A two-helix minibinder against a Planctomycetia adenylate cyclase

The starting design is a 64-residue minibinder that lays two helices across a sheet, a helix and nearby loops of an adenylate cyclase from Planctomycetia. The target sequence may represent a single domain of the enzyme. All structures and binding effects described here are computed, and none has been measured.

Target sequence: MTAPAHWHSNIEIKARLRDLPAAREVAEAVMTSRLAEQWQRDTYFECRQGRLKLREINDEQAELIAYERADAGHSRASWYTITPIADPESFRAAMTSALGVRVTVEKQRAIYLYHNVRIHLDEVAELGSYLEFEAVLGEDIPPSQGHEQVAMLRQKFAISDEDVVAVSYADLLLEK

Starting design: MTKEQAENVIEEIEKFQDALADYVKQANTPERFERLKEFAELANELLDEVKEKLREFIEEEEAR

Backbone model:
Amino acid sequence: MTAPAHWHSNIEIKARLRDLPAAREVAEAVMTSRLAEQWQRDTYFECRQGRLKLREINDEQAELIAYERADAGHSRASWYTITPIADPESFRAAMTSALGVRVTVEKQRAIYLYHNVRIHLDEVAELGSYLEFEAVLGEDIPPSQGHEQVAMLRQKFAISDEDVVAVSYADLLLEK
Amino acid sequence: MTKEQAENVIEEIEKFQDALADYVKQANTPERFERLKEFAELANELLDEVKEKLREFIEEEEAR
């Protein structure tokens, strides 16, 4: 591996979508580019604190992701580590056998970019349609700018406070 | 699963554990440091268990 695993800081929000086609029109109007359309399967392993998951993308790529997020109803900072996994089938089998699986989340994700902000339009198996904004922070993009970007996009997509979701898809599935 | 696949999974786990260690070193507040340290300790305990089971599998294959 020529580079270390990533560690990123994001300002993010998740919301239920009532009209996915309308949201797609807004995304296409505001985007600076279209990044991808992906099928994803997230296998969440049993873990007392935080999240440890294997993300498989289009059955072509896989990543082990450690994930921690502050629980808040406002825009949230999240921190995570990503490490590529070359043989996801063997990795998943070993992890499943040793740790057990808490829940599996499957979704179709459209990914748009507005500068440093990722816009995800998700169709999540068993849950319906959702939107996420993830403003990626760095030396040139402080948290205050990330919050402003997310707030502006909320207005563009007409996202109300009642549609905002404070928990993960995994949490939503476990509550069912 | 083959012996080689199990060895590769162990290697991937160790790369992830190195990434967690680097992450903890880079924490920028005392509160952030404690939360990340606790998570890394938990994750490493779980990942060490996975590696131990894989090592047992490898030893069994070498004995055949």

On the binder's first helix, V9, E12 and I13 gather around the target's F91, F16 rests on the sheet at L52, L64, A66 and T83, and Y23 meets W7. On the second, R35 forms a salt bridge with the target's E68, while F39, L42 and L46 follow the target loop from C47 to G50. Binder residues L47, V50, K53 and L54 then line the target helix between A94 and L99. Each candidate carries substitutions in the binder and is compared with its parent, the best design up to that point.

The predicted binding outcome for M1L, with the parent as the point of comparison, is a loss. Methionine at the binder's N-terminus lies against the target's S90, whereas leucine only grazes it. The shorter, branched side chain may lack the reach, though so small a contact is a thin explanation.

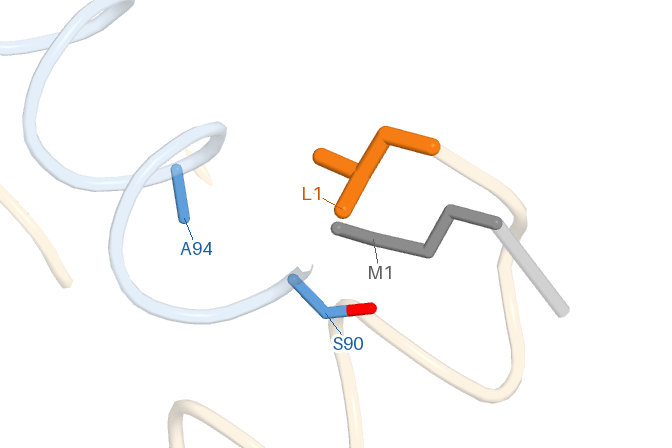
M1L near target residues S90 and A94, with the old side chain in gray, the new one in orange and the target's residues in blue. Throughout, dashed lines are the polar contacts of just the one model drawn; the description keeps to bonds found in a majority of the models.

V50M is expected to weaken binding sharply. Valine on the binder's second helix nestles among the target's A94, M95, A98 and L99, and with methionine the complex has no reliable predicted arrangement. Both residues are hydrophobic, so size is the likely problem: where two helices approach closely, a longer side chain could hold them apart.

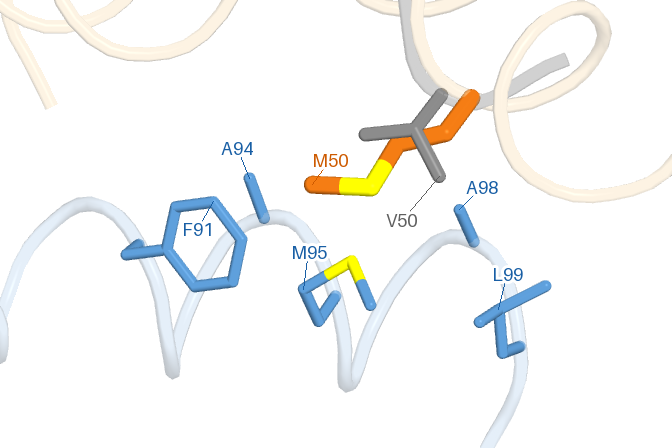
V50M with target residues F91, A94, M95, A98 and L99.

Versus the parent, the K53V variant is probably the weaker binder. Both side chains touch the target's A98 from the binder's second helix, so the contacts do not explain the difference. Valine is shorter, uncharged and less favorable in a helix, any of which could matter.

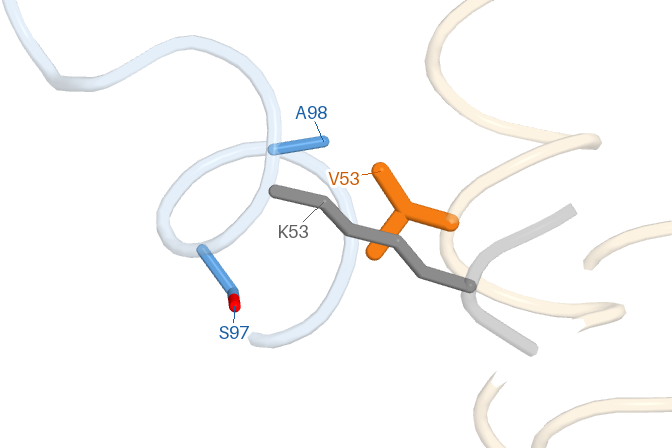
K53V beside target residues S97 and A98.

For the variant combining Y23W and L46W, we'd expect binding to be weaker than the parent's. Binder position 23 leaves the target's W7 for A66, W79, Y80 and T81, and makes a hydrogen bond to the backbone of Y80. Binder W46 keeps leucine's contacts with the target's C47 and L99 and adds Q49. The broader contact does not pay off, perhaps because the large rings disturb the fit, but neither tryptophan can be blamed individually.

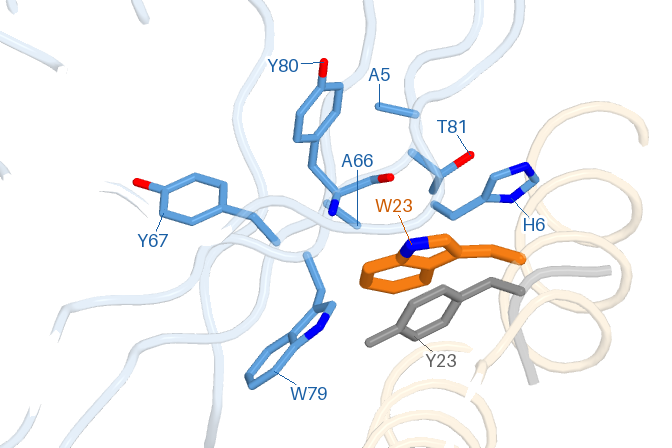
Y23W with target residues including A66, W79, Y80 and T81.

Measured against the parent's prediction, the outcome for E12I is a large loss. The glutamate on the binder's first helix leans on the target's I85 and F91, while the isoleucine variant yields no dependable pose. Such greasy neighbors might seem to invite isoleucine, but the site may need glutamate's combination of a flexible stem and a polar tip.

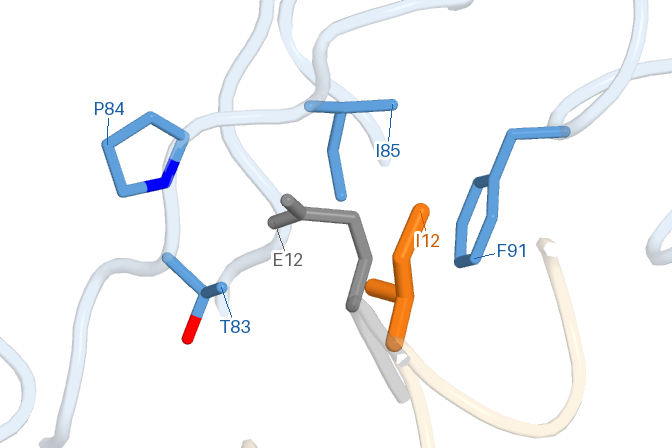
E12I among target residues T83, P84, I85 and F91.

V9I and K53R together are expected to improve binding. Binder I9 covers the target's S90 and F91 as valine does, with slightly more hydrophobic bulk. Binder R53 stays on the target's A98 and adds a hydrogen bond to the backbone of S97, a natural job for arginine's long reach. Elsewhere, binder Q5 gains a hydrogen bond to target D87, while binder M1, E12 and L54 lose their hold on target S90, F91 and A94, respectively. The credit belongs to the pair, and both substitutions pass into the new parent.

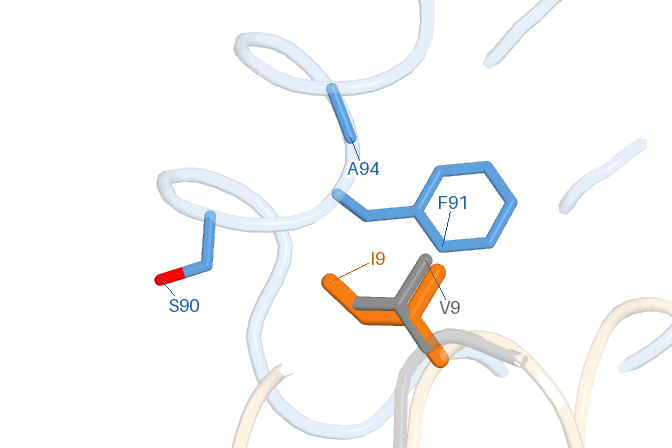
V9I against target residues S90, F91 and A94.

Versus this parent, the variant with N8Q and F16L is probably a far weaker binder. Binder N8 only brushes the target's A86, but F16 spreads over L52, L64, I65, A66, T81 and T83 on the target sheet. The double variant cannot be placed with confidence. Losing the broad aromatic ring is the more plausible cause, although the two first-helix substitutions are not tested apart.

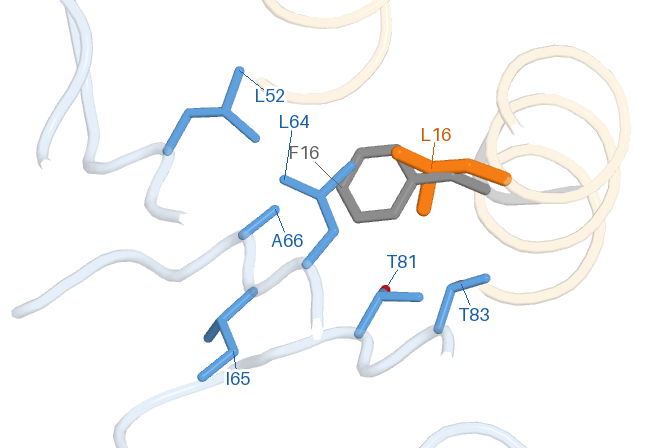
F16L over target residues L52, L64, I65, A66, T81 and T83.

For the Q5D variant, we'd expect binding to be much weaker than the parent's. Glutamine early in the binder's first helix hydrogen bonds to D87 in a target loop. Aspartate instead puts a negative charge next to that acid, probably replacing attraction with repulsion. A new contact between binder F39 and target Y67 does not make up for it.

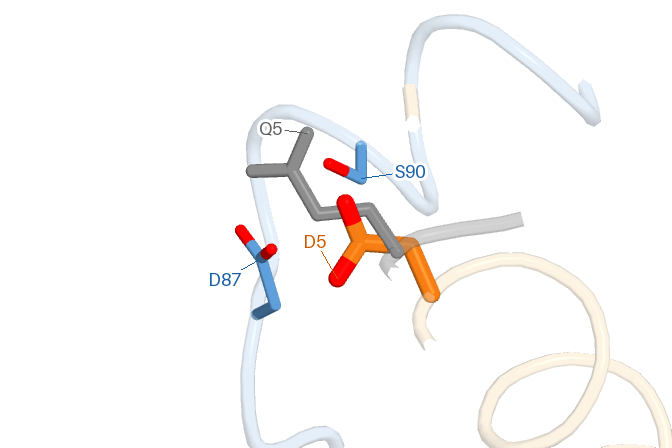
Q5D beside target residues D87 and S90.

The predicted outcome for V50M, now made in the parent carrying I9 and R53, is again a heavy loss. Valine's fit against the target's A94, M95, A98 and L99 once more gives way to an uncertain pose. Seeing this in both backgrounds supports the idea that the space is too tight for methionine.

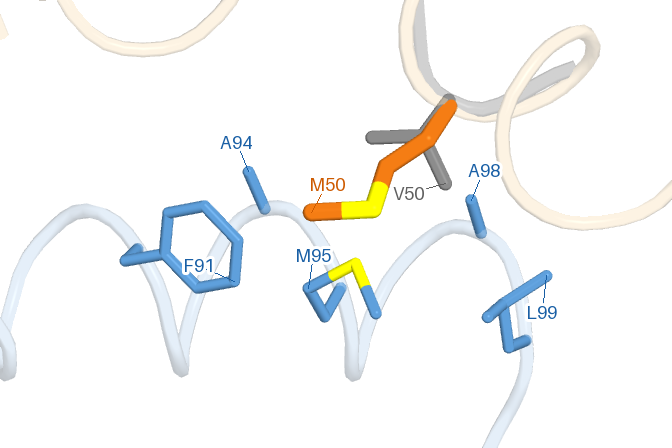
V50M, with the variant laid onto the parent's pose, among target residues F91, A94, M95, A98 and L99.

R32F is expected to weaken binding greatly. Arginine on the binder's second helix lies against the target's W79, and so does phenylalanine. Binder F39 even gains contact with target Y67 and E68, and binder L54 with target A94. These contacts do not account for the result. Arginine's positive charge may suit the tryptophan ring or its surroundings better than a neutral aromatic group does.

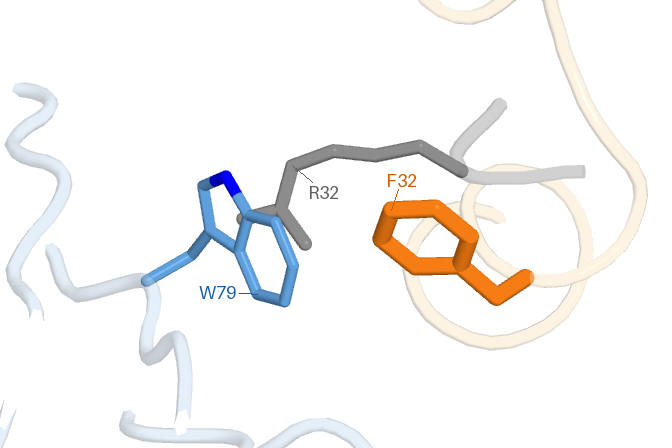
R32F beside target residue W79, with the old binder laid onto the new pose.

Versus the parent, the F39A variant is probably the weaker binder. Phenylalanine on the second helix spans the target's Q49, G50 and A66, whereas alanine touches only Y80. Binder R32 also comes off target W79, and binder L42 off C47 and R48, although binder L47 picks up target L52. The scattered changes suggest that the ring helps seat the whole helix.

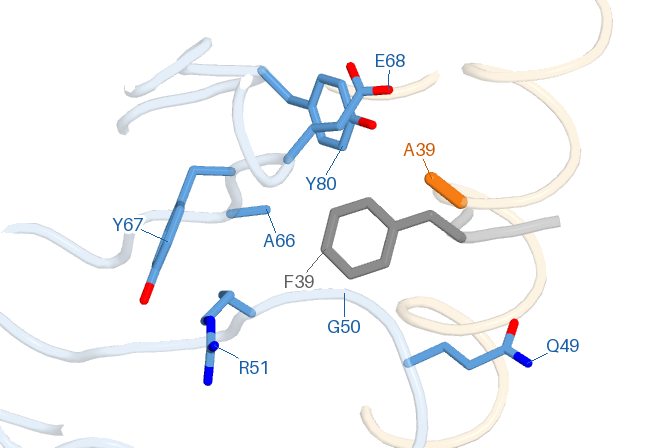
F39A with target residues including Q49, G50, A66 and Y80.

For the E12R variant, we'd expect binding to be far weaker than the parent's. In this parent, binder E12 rests on the target's I85 and hydrogen bonds to the backbone of A86. With arginine, no trustworthy pose emerges. Neither isoleucine nor arginine can accept a hydrogen bond through its side chain as glutamate can, which may explain why both fare poorly.

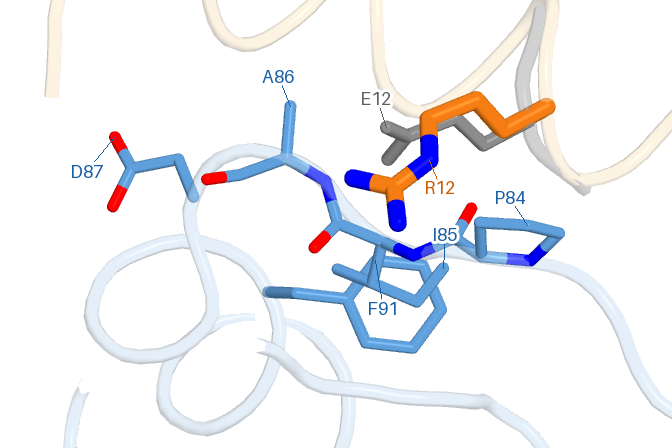
E12R, with the variant laid onto the parent's pose, near target residues I85, A86, D87 and F91.

The predicted binding outcome for E12V with F39E, relative to the parent, is a large loss. The variant has no well-defined placement. Valine cannot reproduce the bond from binder E12 to the backbone of target A86, and glutamate puts a charge where the binder's F39 ring covers target Q49, G50 and A66. Other substitutions at each position are predicted to hurt on their own, so either or both could be responsible.

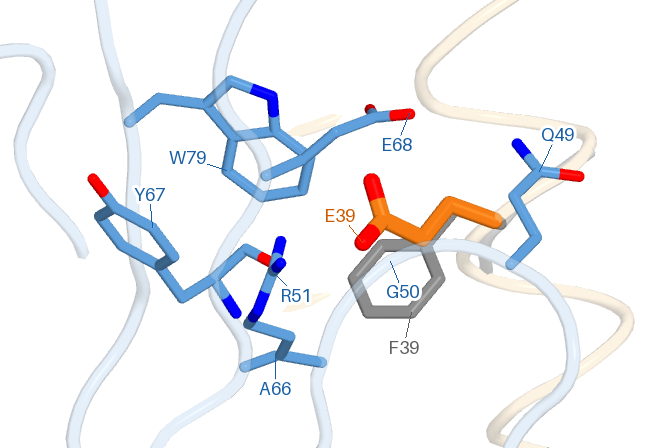
F39E, with the variant laid onto the parent's pose, near target residues Q49, G50, A66 and E68.

Y23A is expected to improve binding. Tyrosine on the binder's first helix touches the target's W7 and W79, and alanine keeps only W79. Binder Q26 gains a hydrogen bond to target H6 and binder F39 extends onto target Y67 and E68, while binder R32 leaves W79. A small, helix-friendly residue may let the binder settle more comfortably on the sheet. That reading also fits the earlier W23 variant, though it carries a second substitution. A23 is kept in the new parent.

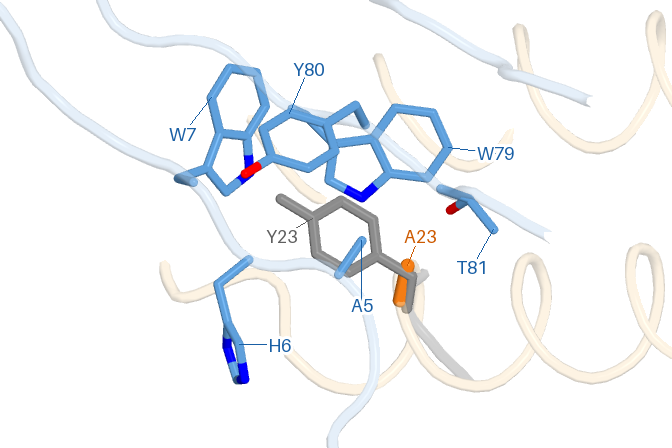
Y23A with target residues including H6, W7 and W79.

Versus the updated parent, the L42F variant is probably the weaker binder. Leucine on the second helix fits along the target loop at C47, R48 and Q49, but phenylalanine misses Q49. The hydrogen bond from binder Q26 to target H6 also disappears, as does the contact of binder V50 with target A94. The bulkier, flat ring may be nudging the binder out of position.

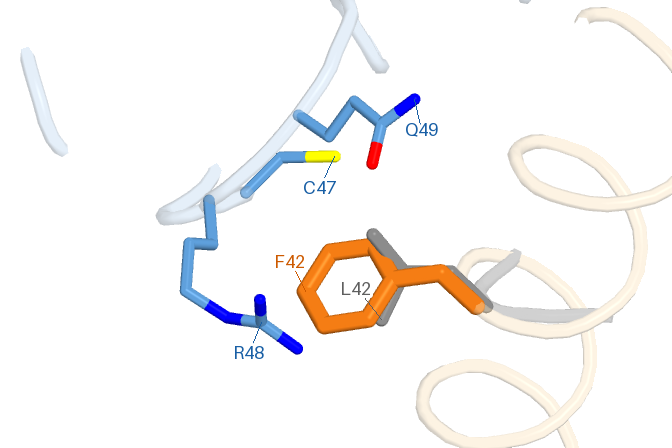
L42F along target residues C47, R48 and Q49.

For the E49K variant, we'd expect binding to be on par with the parent's. Either side chain on the binder's second helix only skims the target's A98, which is probably why reversing the charge matters so little. The parent keeps E49.

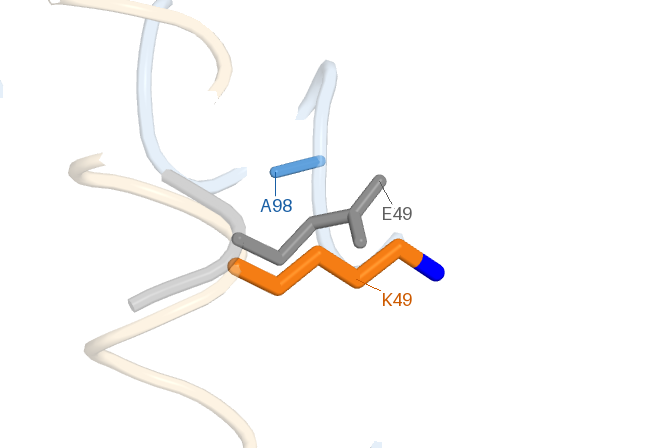
E49K near target residue A98.

The predicted binding outcome for A43I, set against the parent, is a gain. Alanine on the binder's second helix has no consistent contact with the target, while isoleucine reaches A66 on the sheet and plausibly fills an empty hydrophobic space. Binder I9 also gains target A94, and binder E45 forms a salt bridge with target R48. The gain comes despite binder F16 leaving target L52, F39 leaving Q49, and Q26 losing its bond to H6. I43 is carried forward.

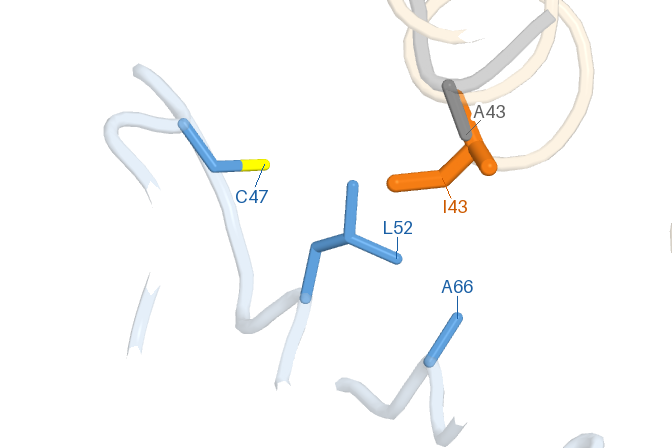
A43I with target residues C47, L52 and A66.

The best design overall combines V9I, Y23A, A43I and K53R. It is predicted to bind far better than the starting design, and its interface is modelled with confidence.

Final design: MTKEQAENIIEEIEKFQDALADAVKQANTPERFERLKEFAELINELLDEVKERLREFIEEEEAR

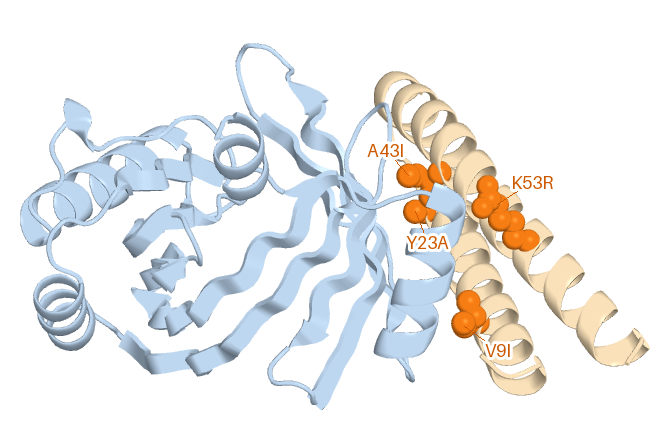
The whole final complex, with the target in pale blue, the binder in pale orange and the side chains that differ from the start as orange spheres.

The predictions favor a hydrophobic center with side chains sized to each site. Binder F16 and F39 lay aromatic rings on the target sheet, with I43 joining them at the target's A66. Binder I9 and I13 cover the target's F91, L42 and L46 follow the loop from C47 to Q49, and L47, L54 and a compact V50 meet the target helix. Position 23 does best small, as alanine beside the target's W79.

Around that center, the predictions favor specific polar partners: binder Q5 for the target's D87 and S90, E12 for the backbone of A86, and R32 against W7. Binder R53 reaches the backbone of target S97, though its benefit is seen only together with I9, and binder E45 pairs with target R48 but is not itself tested. Binder position 49 tolerates either charge. They argue against an acid at binder position 5, replacing E12, removing the ring at 39, phenylalanine at 32 or 42, methionine at 50 and valine at 53, and they give no support to shrinking F16 or shortening M1. Added bulk looks most useful where the interface has room for it, as at position 43.